Shaping a nanobody against a peptidoglycan-binding protein

The target is a peptidoglycan-binding domain-containing protein from Actinomycetes: MAVSVAMLGSGLLGVATATPASAATPTCDWVGSYAGAWVPMHRGTSTVNCNMVQGTNSPAVQKLQYSMNLCYGENLSLDGDFGPATKAALIRTQRKAGTPADGQYGPNTRTAMYHQAINGGCTRVP

The starting binder is a nanobody (VHH): EVQLQASGGGFVQPGGSLRLSCAASGYTDSLNVMGWFRQAPGKEREFVSAITTRGRVTTYYADSVKGRFTISRDNSKNTVYLQMNSLRAEDTATYYCAPNFLAEGVRREKSYFYWGQGTQVTVSS

The target site spans strands bearing Trp30, Val31 and Trp38, helical residues Pro59, Gln62, Lys63 and Tyr66, and loops that include Arg43, Ser77 and Leu78. Numbering is sequential along each chain and follows no antibody scheme. All structures and changes in binding are computed predictions, unconfirmed by measurement. Each trial swaps binder residues in the current lead, the best design so far, and is judged against it.

Trial 1 makes Leu102Met, Ser111Asp and Phe113Leu in CDR3. The starting design cannot be placed reliably on the target, so its contacts are unknown. The variant is a drop, predicted to bind worse. It too lacks a dependable pose, leaving the decline unexplained.

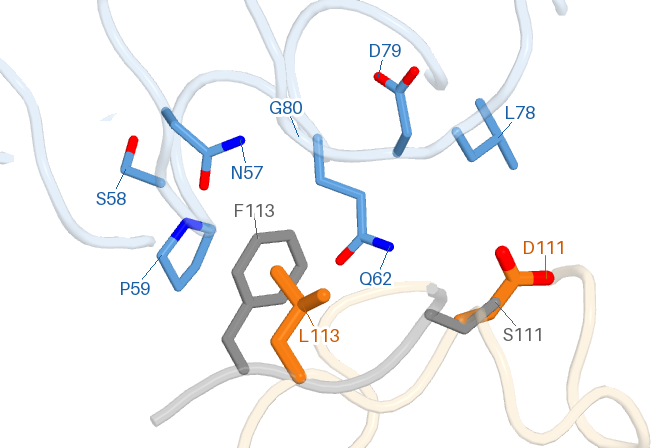
Phe113Leu and Ser111Asp, with old side chains gray and new ones orange, near target Pro59, Gln62 and Leu78 in blue. The close-ups each come from a single predicted structure, whose polar contacts are dashed; some don't hold up in repeat predictions, and the text doesn't count them.

Trial 2 combines Tyr27Glu in CDR1 with Leu102Phe and Tyr114Phe in CDR3, again with no contacts to go on. Predicted affinity falls. The pose stays uncertain, and no one swap can be blamed.

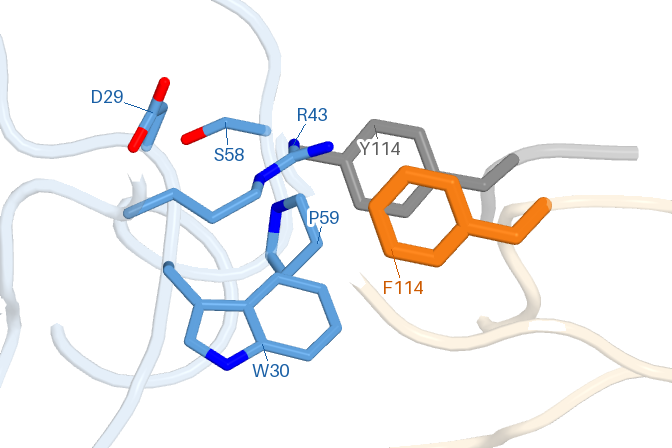
Tyr114Phe near target Asp29, Trp30 and Arg43.

Trial 3 enlarges a CDR3 aromatic side chain through Phe101Trp. The modelled association seems to deteriorate, and there is still no trustworthy structure to say why.

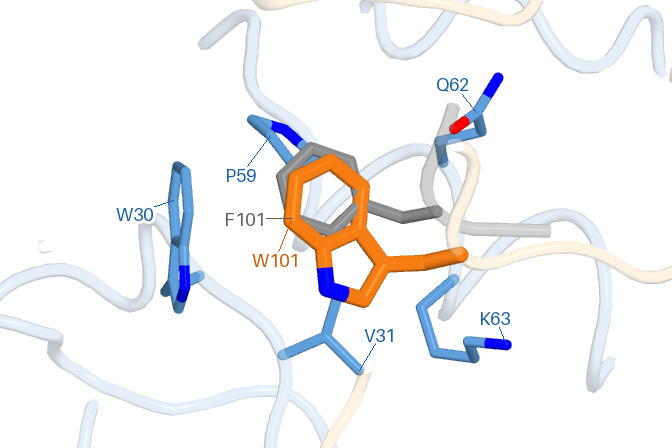
Phe101Trp near target Trp30, Val31 and Lys63.

Trial 4 makes Gly105Arg, putting a long, charged side chain into CDR3 of the starting design. The variant is a keeper, predicted to bind better, and becomes the current lead. A definite pose emerges, in which Arg105 hydrogen-bonds to the backbone of target Ser77 and rests against target Leu78. Arginine probably anchors CDR3 to this loop in a way that glycine, with no side chain, cannot.

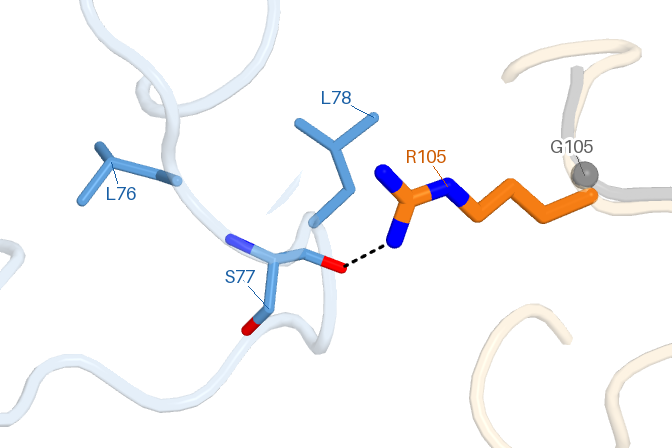
Gly105Arg beside target Leu76, Ser77 and Leu78.

Trial 5 makes Val33Ala, Met34Ile and Phe101Ile. The old CDR1 residues have no lasting target contact, while Phe101 lies against target Trp30, Val31 and Pro59 and hydrogen-bonds through its backbone to target Lys63. Predicted affinity rises, and all three swaps are carried forward. Ile101 keeps the nonpolar partners and packs against Lys63 in place of the hydrogen bond, while Ala33 and Ile34 remain out of contact. Binder Tyr27 gains hydrogen bonds to target Trp30 and Ser33, although binder Glu104 loses its hold on target Tyr66 and binder Arg105 its packing against target Leu78. The smaller isoleucine may let CDR1 settle closer, but this trial cannot apportion the credit.

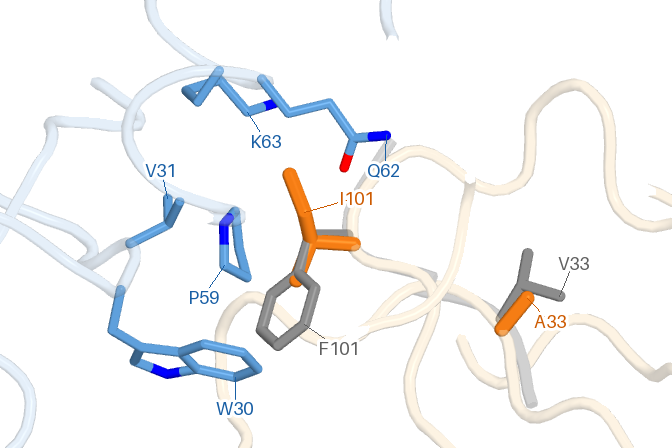
Phe101Ile and Val33Ala with target Trp30, Val31, Pro59 and Lys63.

Trial 6 makes Arg56Gly at a CDR2 position with no regular target partner. The computed association seems to hold, and the current lead is retained. Gly56 is equally detached, though binder Asp29 now leans on target Trp38. The arginine appears dispensable.

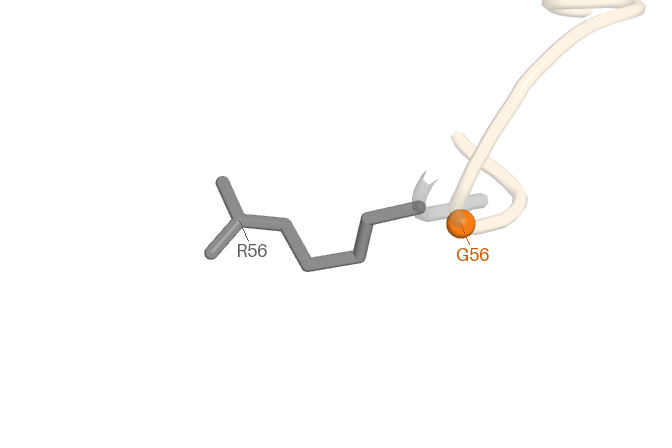
Arg56Gly, with no target residue near enough to draw.

Trial 7 makes Phe113Leu alone, replacing a ring that covers target Asn57, Ser58 and Pro59. The variant is a drop, predicted to bind far worse. It can no longer be placed reliably, suggesting that this patch needs a broad, flat ring that branched leucine cannot mimic.

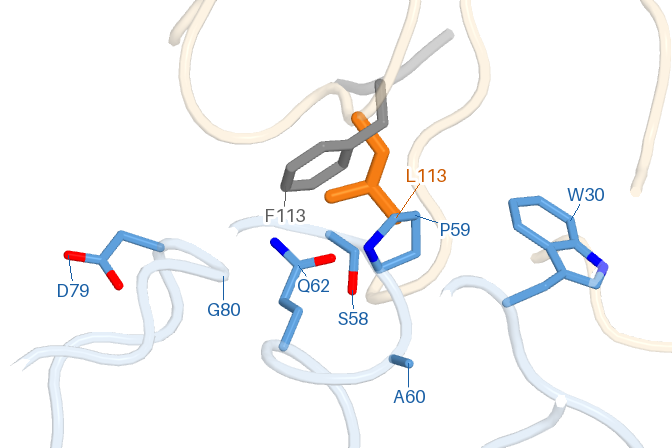
Phe113Leu, laid onto the earlier design's pose, near target Ser58, Pro59 and Gln62.

Trial 8 combines Asp29Phe, Arg54Gly and Ile101Phe. Binder Asp29 grazes target Ser33 and Trp38, Arg54 rests on that same tryptophan, and Ile101 sits among target Trp30, Val31, Pro59 and Lys63. Predicted affinity falls sharply. The pose becomes uncertain, and either added bulk or lost arginine packing could be responsible.

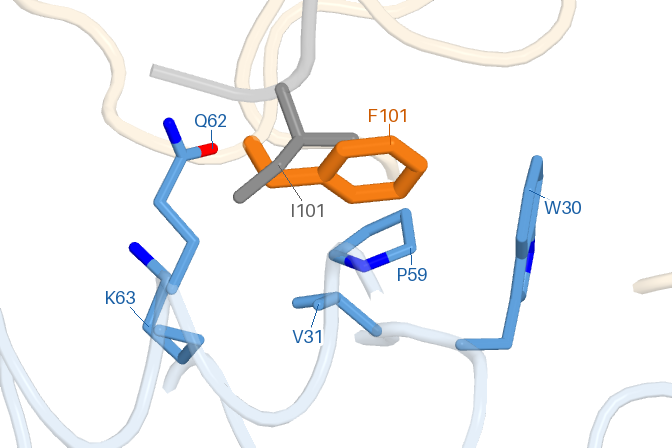
Ile101Phe near target Trp30, Val31 and Pro59.

Trial 9 makes Leu102Gly, Phe113Leu and Tyr114Arg. Leu102 touches target Gln62, Tyr66 and Leu78, and Phe113 covers target Asn57 through Pro59. Tyr114 hydrogen-bonds to the backbone of target Asp29 and packs against target Trp30, Arg43 and Pro59. The modelled association seems to deteriorate greatly, and no clear pose survives. Phe113Leu alone does as much, so the cost of the other swaps is unknown.

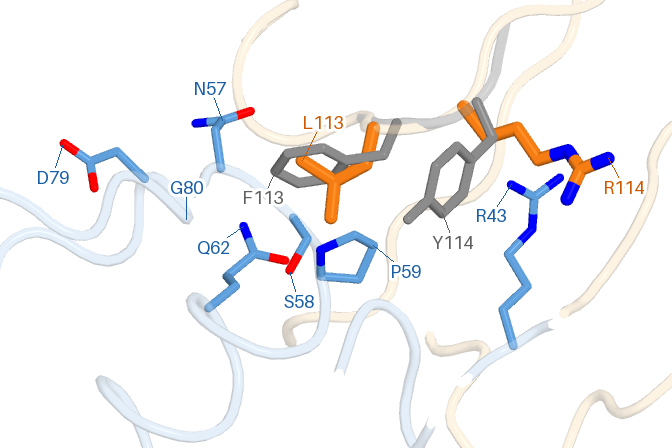
Phe113Leu and Tyr114Arg, laid onto the earlier design's pose, near target Arg43, Ser58 and Pro59.

Trial 10 makes Asn32Glu in CDR1, where the asparagine has no persistent target contact. The variant is a keeper, predicted to bind far better, and becomes the current lead. Glu32 forms a salt bridge with target Lys63, probably because it has both the charge and the reach that asparagine lacks. Elsewhere, binder Leu31 meets target Trp30, binder Arg105 again packs against target Leu78, and binder Ser111 hydrogen-bonds to target Gln62.

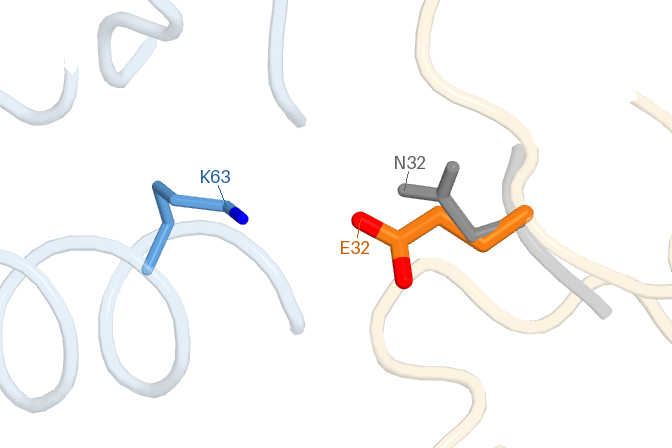
Asn32Glu beside target Lys63.

Trial 11 makes Arg54Tyr, replacing the CDR2 arginine that rests on target Trp38. Predicted affinity stays about level, and the swap is not kept. Tyr54 finds no stable partner, which implies that the arginine's contact contributes little.

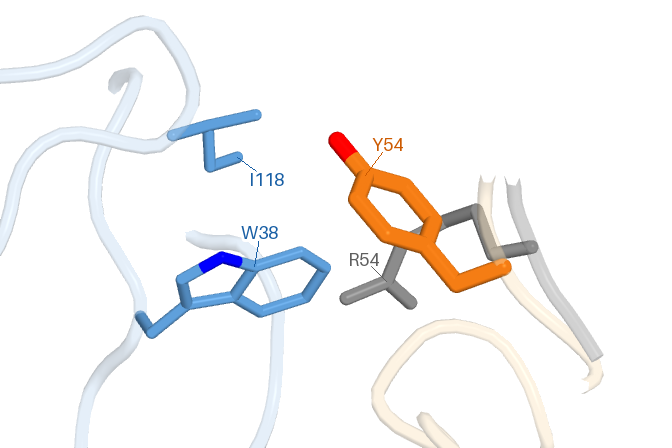
Arg54Tyr with target Trp38 and Ile118.

Trial 12 makes Glu104Asp, shortening a CDR3 side chain that only brushes target Tyr66. The computed association seems to deteriorate. Asp104 has no consistent contact, and binder Ser111 loses its bond to target Gln62. Even a marginal residue may help position its loop.

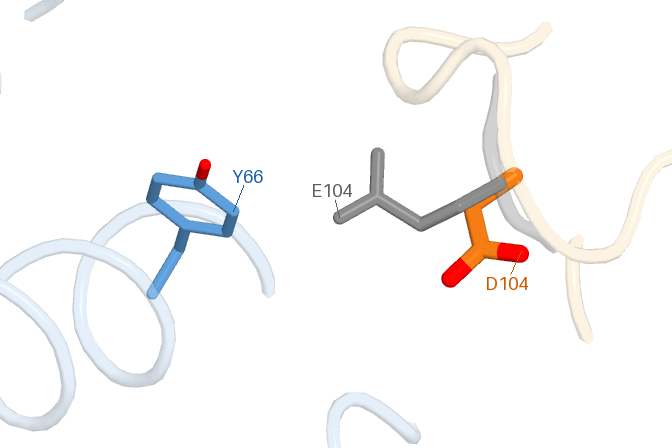
Glu104Asp near target Tyr66.

Trial 13 makes Tyr114Trp, where the tyrosine bonds to the backbone of target Asp29 and nestles among target Trp30, Arg43 and Pro59. The variant is a drop, expected to bind far worse. Trp114 touches the same residues but lacks the hydrogen bond. Binder Tyr27 and Leu31 stop packing against target Trp30, as does binder Arg105 against target Leu78. The larger ring probably unsettles the surrounding fit while offering no substitute for the hydroxyl.

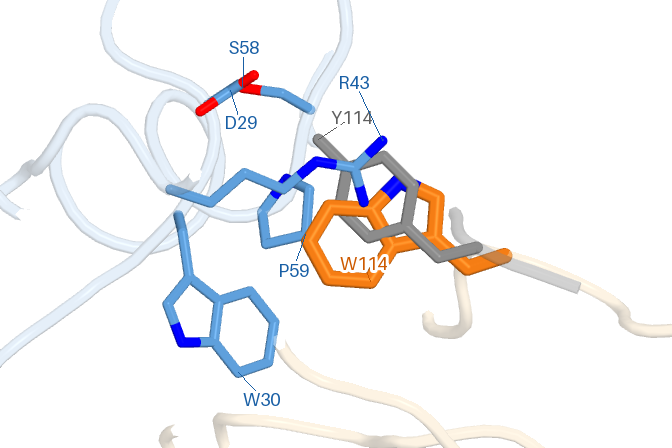
Tyr114Trp among target Asp29, Trp30, Arg43 and Pro59.

Trial 14 combines Ile101Phe, Ala103Ser and Arg105Gly. Ile101 contacts target Trp30, Val31, Pro59, Gln62 and Lys63, Ala103 has no regular partner, and Arg105 bonds to the backbone of target Ser77 and Leu78 while leaning on the latter. Predicted affinity falls steeply. Ser103 and Gly105 make no lasting contact, and Phe101 packs against only Trp30 and Pro59, with a backbone bond to Lys63. Binder Tyr27 loses hydrogen bonds to target Trp30 and Ser33, along with packing against target Met41. Both the missing arginine and the bulkier ring plausibly contribute.

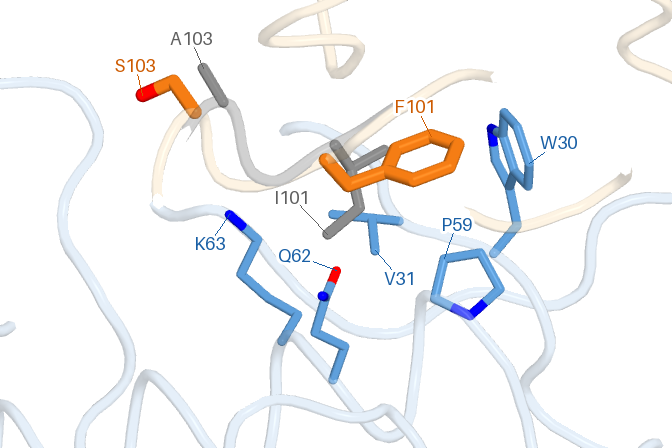
Ile101Phe and Ala103Ser with target Trp30, Pro59 and Lys63.

Trial 15 makes Ser30Pro in CDR1. The serine hydrogen-bonds to the backbone of target Val31 and touches both that residue and target Trp38. The modelled association seems to deteriorate severely. Pro30 keeps the packing and adds target Trp30, but it cannot donate a hydrogen bond, and binder Tyr27 suffers the same losses as in trial 14. Proline's rigid ring may also distort the loop.

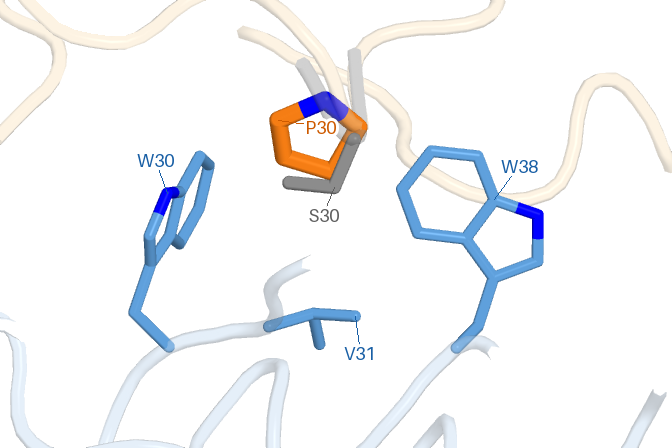
Ser30Pro beside target Trp30, Val31 and Trp38.

Trial 16 makes Tyr27Glu, Ser30Asn and Ile101Met. Tyr27 bonds to target Trp30 and Ser33 and lies against target Trp30, Gly32 and Met41. Ser30 bonds to target Val31, and Ile101 spans the target's strand and helix. The variant is a drop, predicted to bind far worse. No reliable pose remains, perhaps because several well-connected residues change at once.

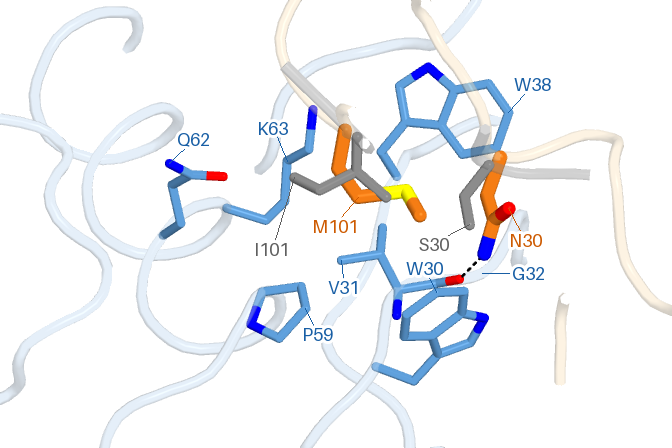
Ile101Met and Ser30Asn near target Trp30, Val31, Trp38 and Lys63.

Trial 17 combines Arg54Lys, Leu102Ser and Tyr114Glu. Arg54 touches target Trp38, Leu102 meets target Gln62, Tyr66 and Leu78, and Tyr114 engages target Asp29, Trp30, Arg43 and Pro59. Predicted affinity falls a long way, and the binder's placement becomes uncertain. Since position 54 tolerates tyrosine, lost packing at 102 or 114 is the likelier cause.

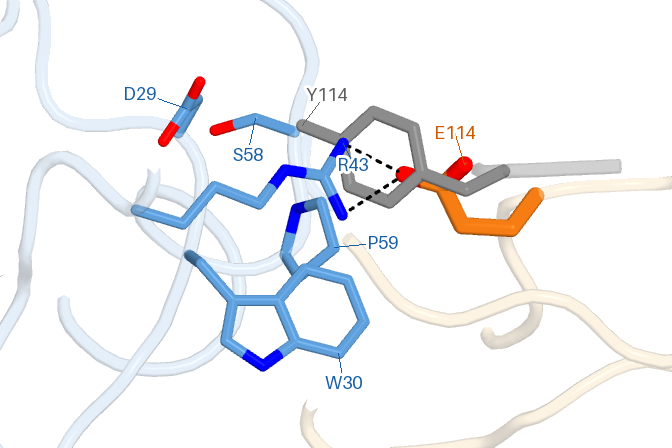
Tyr114Glu near target Asp29, Trp30 and Arg43.

Trial 18 makes Ile101Phe alone, where isoleucine touches target Trp30, Val31, Pro59, Gln62 and Lys63. The computed association seems to deteriorate greatly. Phe101 gains a backbone bond to Lys63 but packs against only Trp30 and Pro59. Binder Tyr27 loses its bond to target Trp30 and its contact with target Met41, and binder Leu31 parts from that tryptophan. This isolates the value of isoleucine, whose compact shape probably leaves room for CDR1, in keeping with the decline predicted for tryptophan in trial 3.

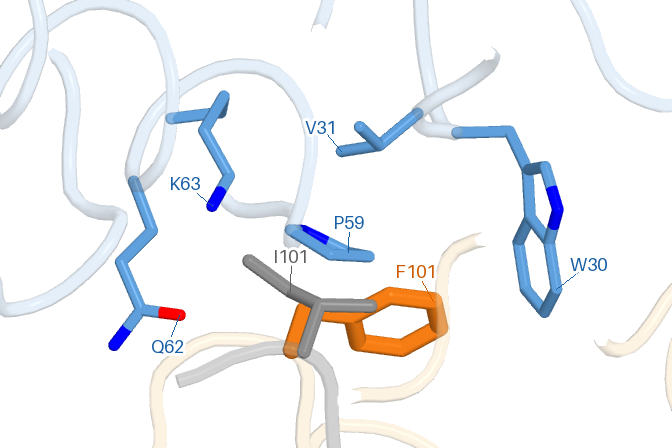
Ile101Phe among target Trp30, Val31, Pro59, Gln62 and Lys63.

The best design overall comes from trial 10 and carries Asn32Glu, Val33Ala, Met34Ile, Phe101Ile and Gly105Arg. It has a confidently modelled interface and is predicted to bind far better than the start.

Its sequence is: EVQLQASGGGFVQPGGSLRLSCAASGYTDSLEAIGWFRQAPGKEREFVSAITTRGRVTTYYADSVKGRFTISRDNSKNTVYLQMNSLRAEDTATYYCAPNILAERVRREKSYFYWGQGTQVTVSS

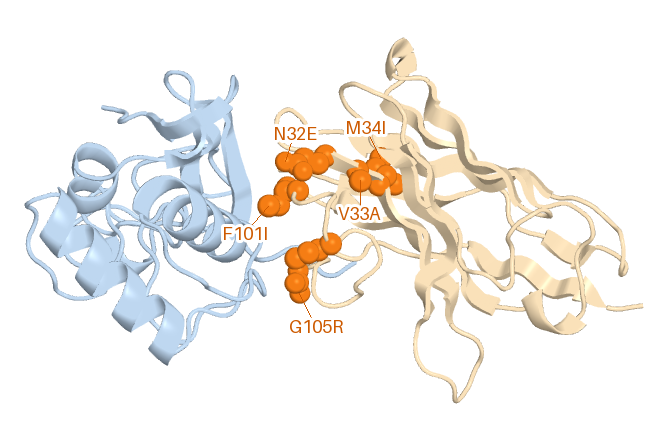
The final complex, with the target pale blue, the binder pale orange and the side chains that differ from the start as orange spheres.

The predictions favor a binder that closes CDR1 and CDR3 around target Trp30 and Pro59. On the binder, that means compact, branched isoleucine at 101, an aromatic ring at 113, and tyrosine at 114 for both packing and hydrogen bonding. Around this core they favor polar anchors: glutamate at 32 for target Lys63, arginine at 105 for the backbone of target Ser77 and Leu78, and serine at 30 for the backbone of target Val31. Binder Tyr27 and Leu102 also look worth preserving, although neither is swapped alone, while positions 54 and 56 tolerate the single swaps tried. The changes to avoid are a bulky aromatic at 101, leucine at 113, tryptophan at 114, proline at 30 and a shorter acid at 104.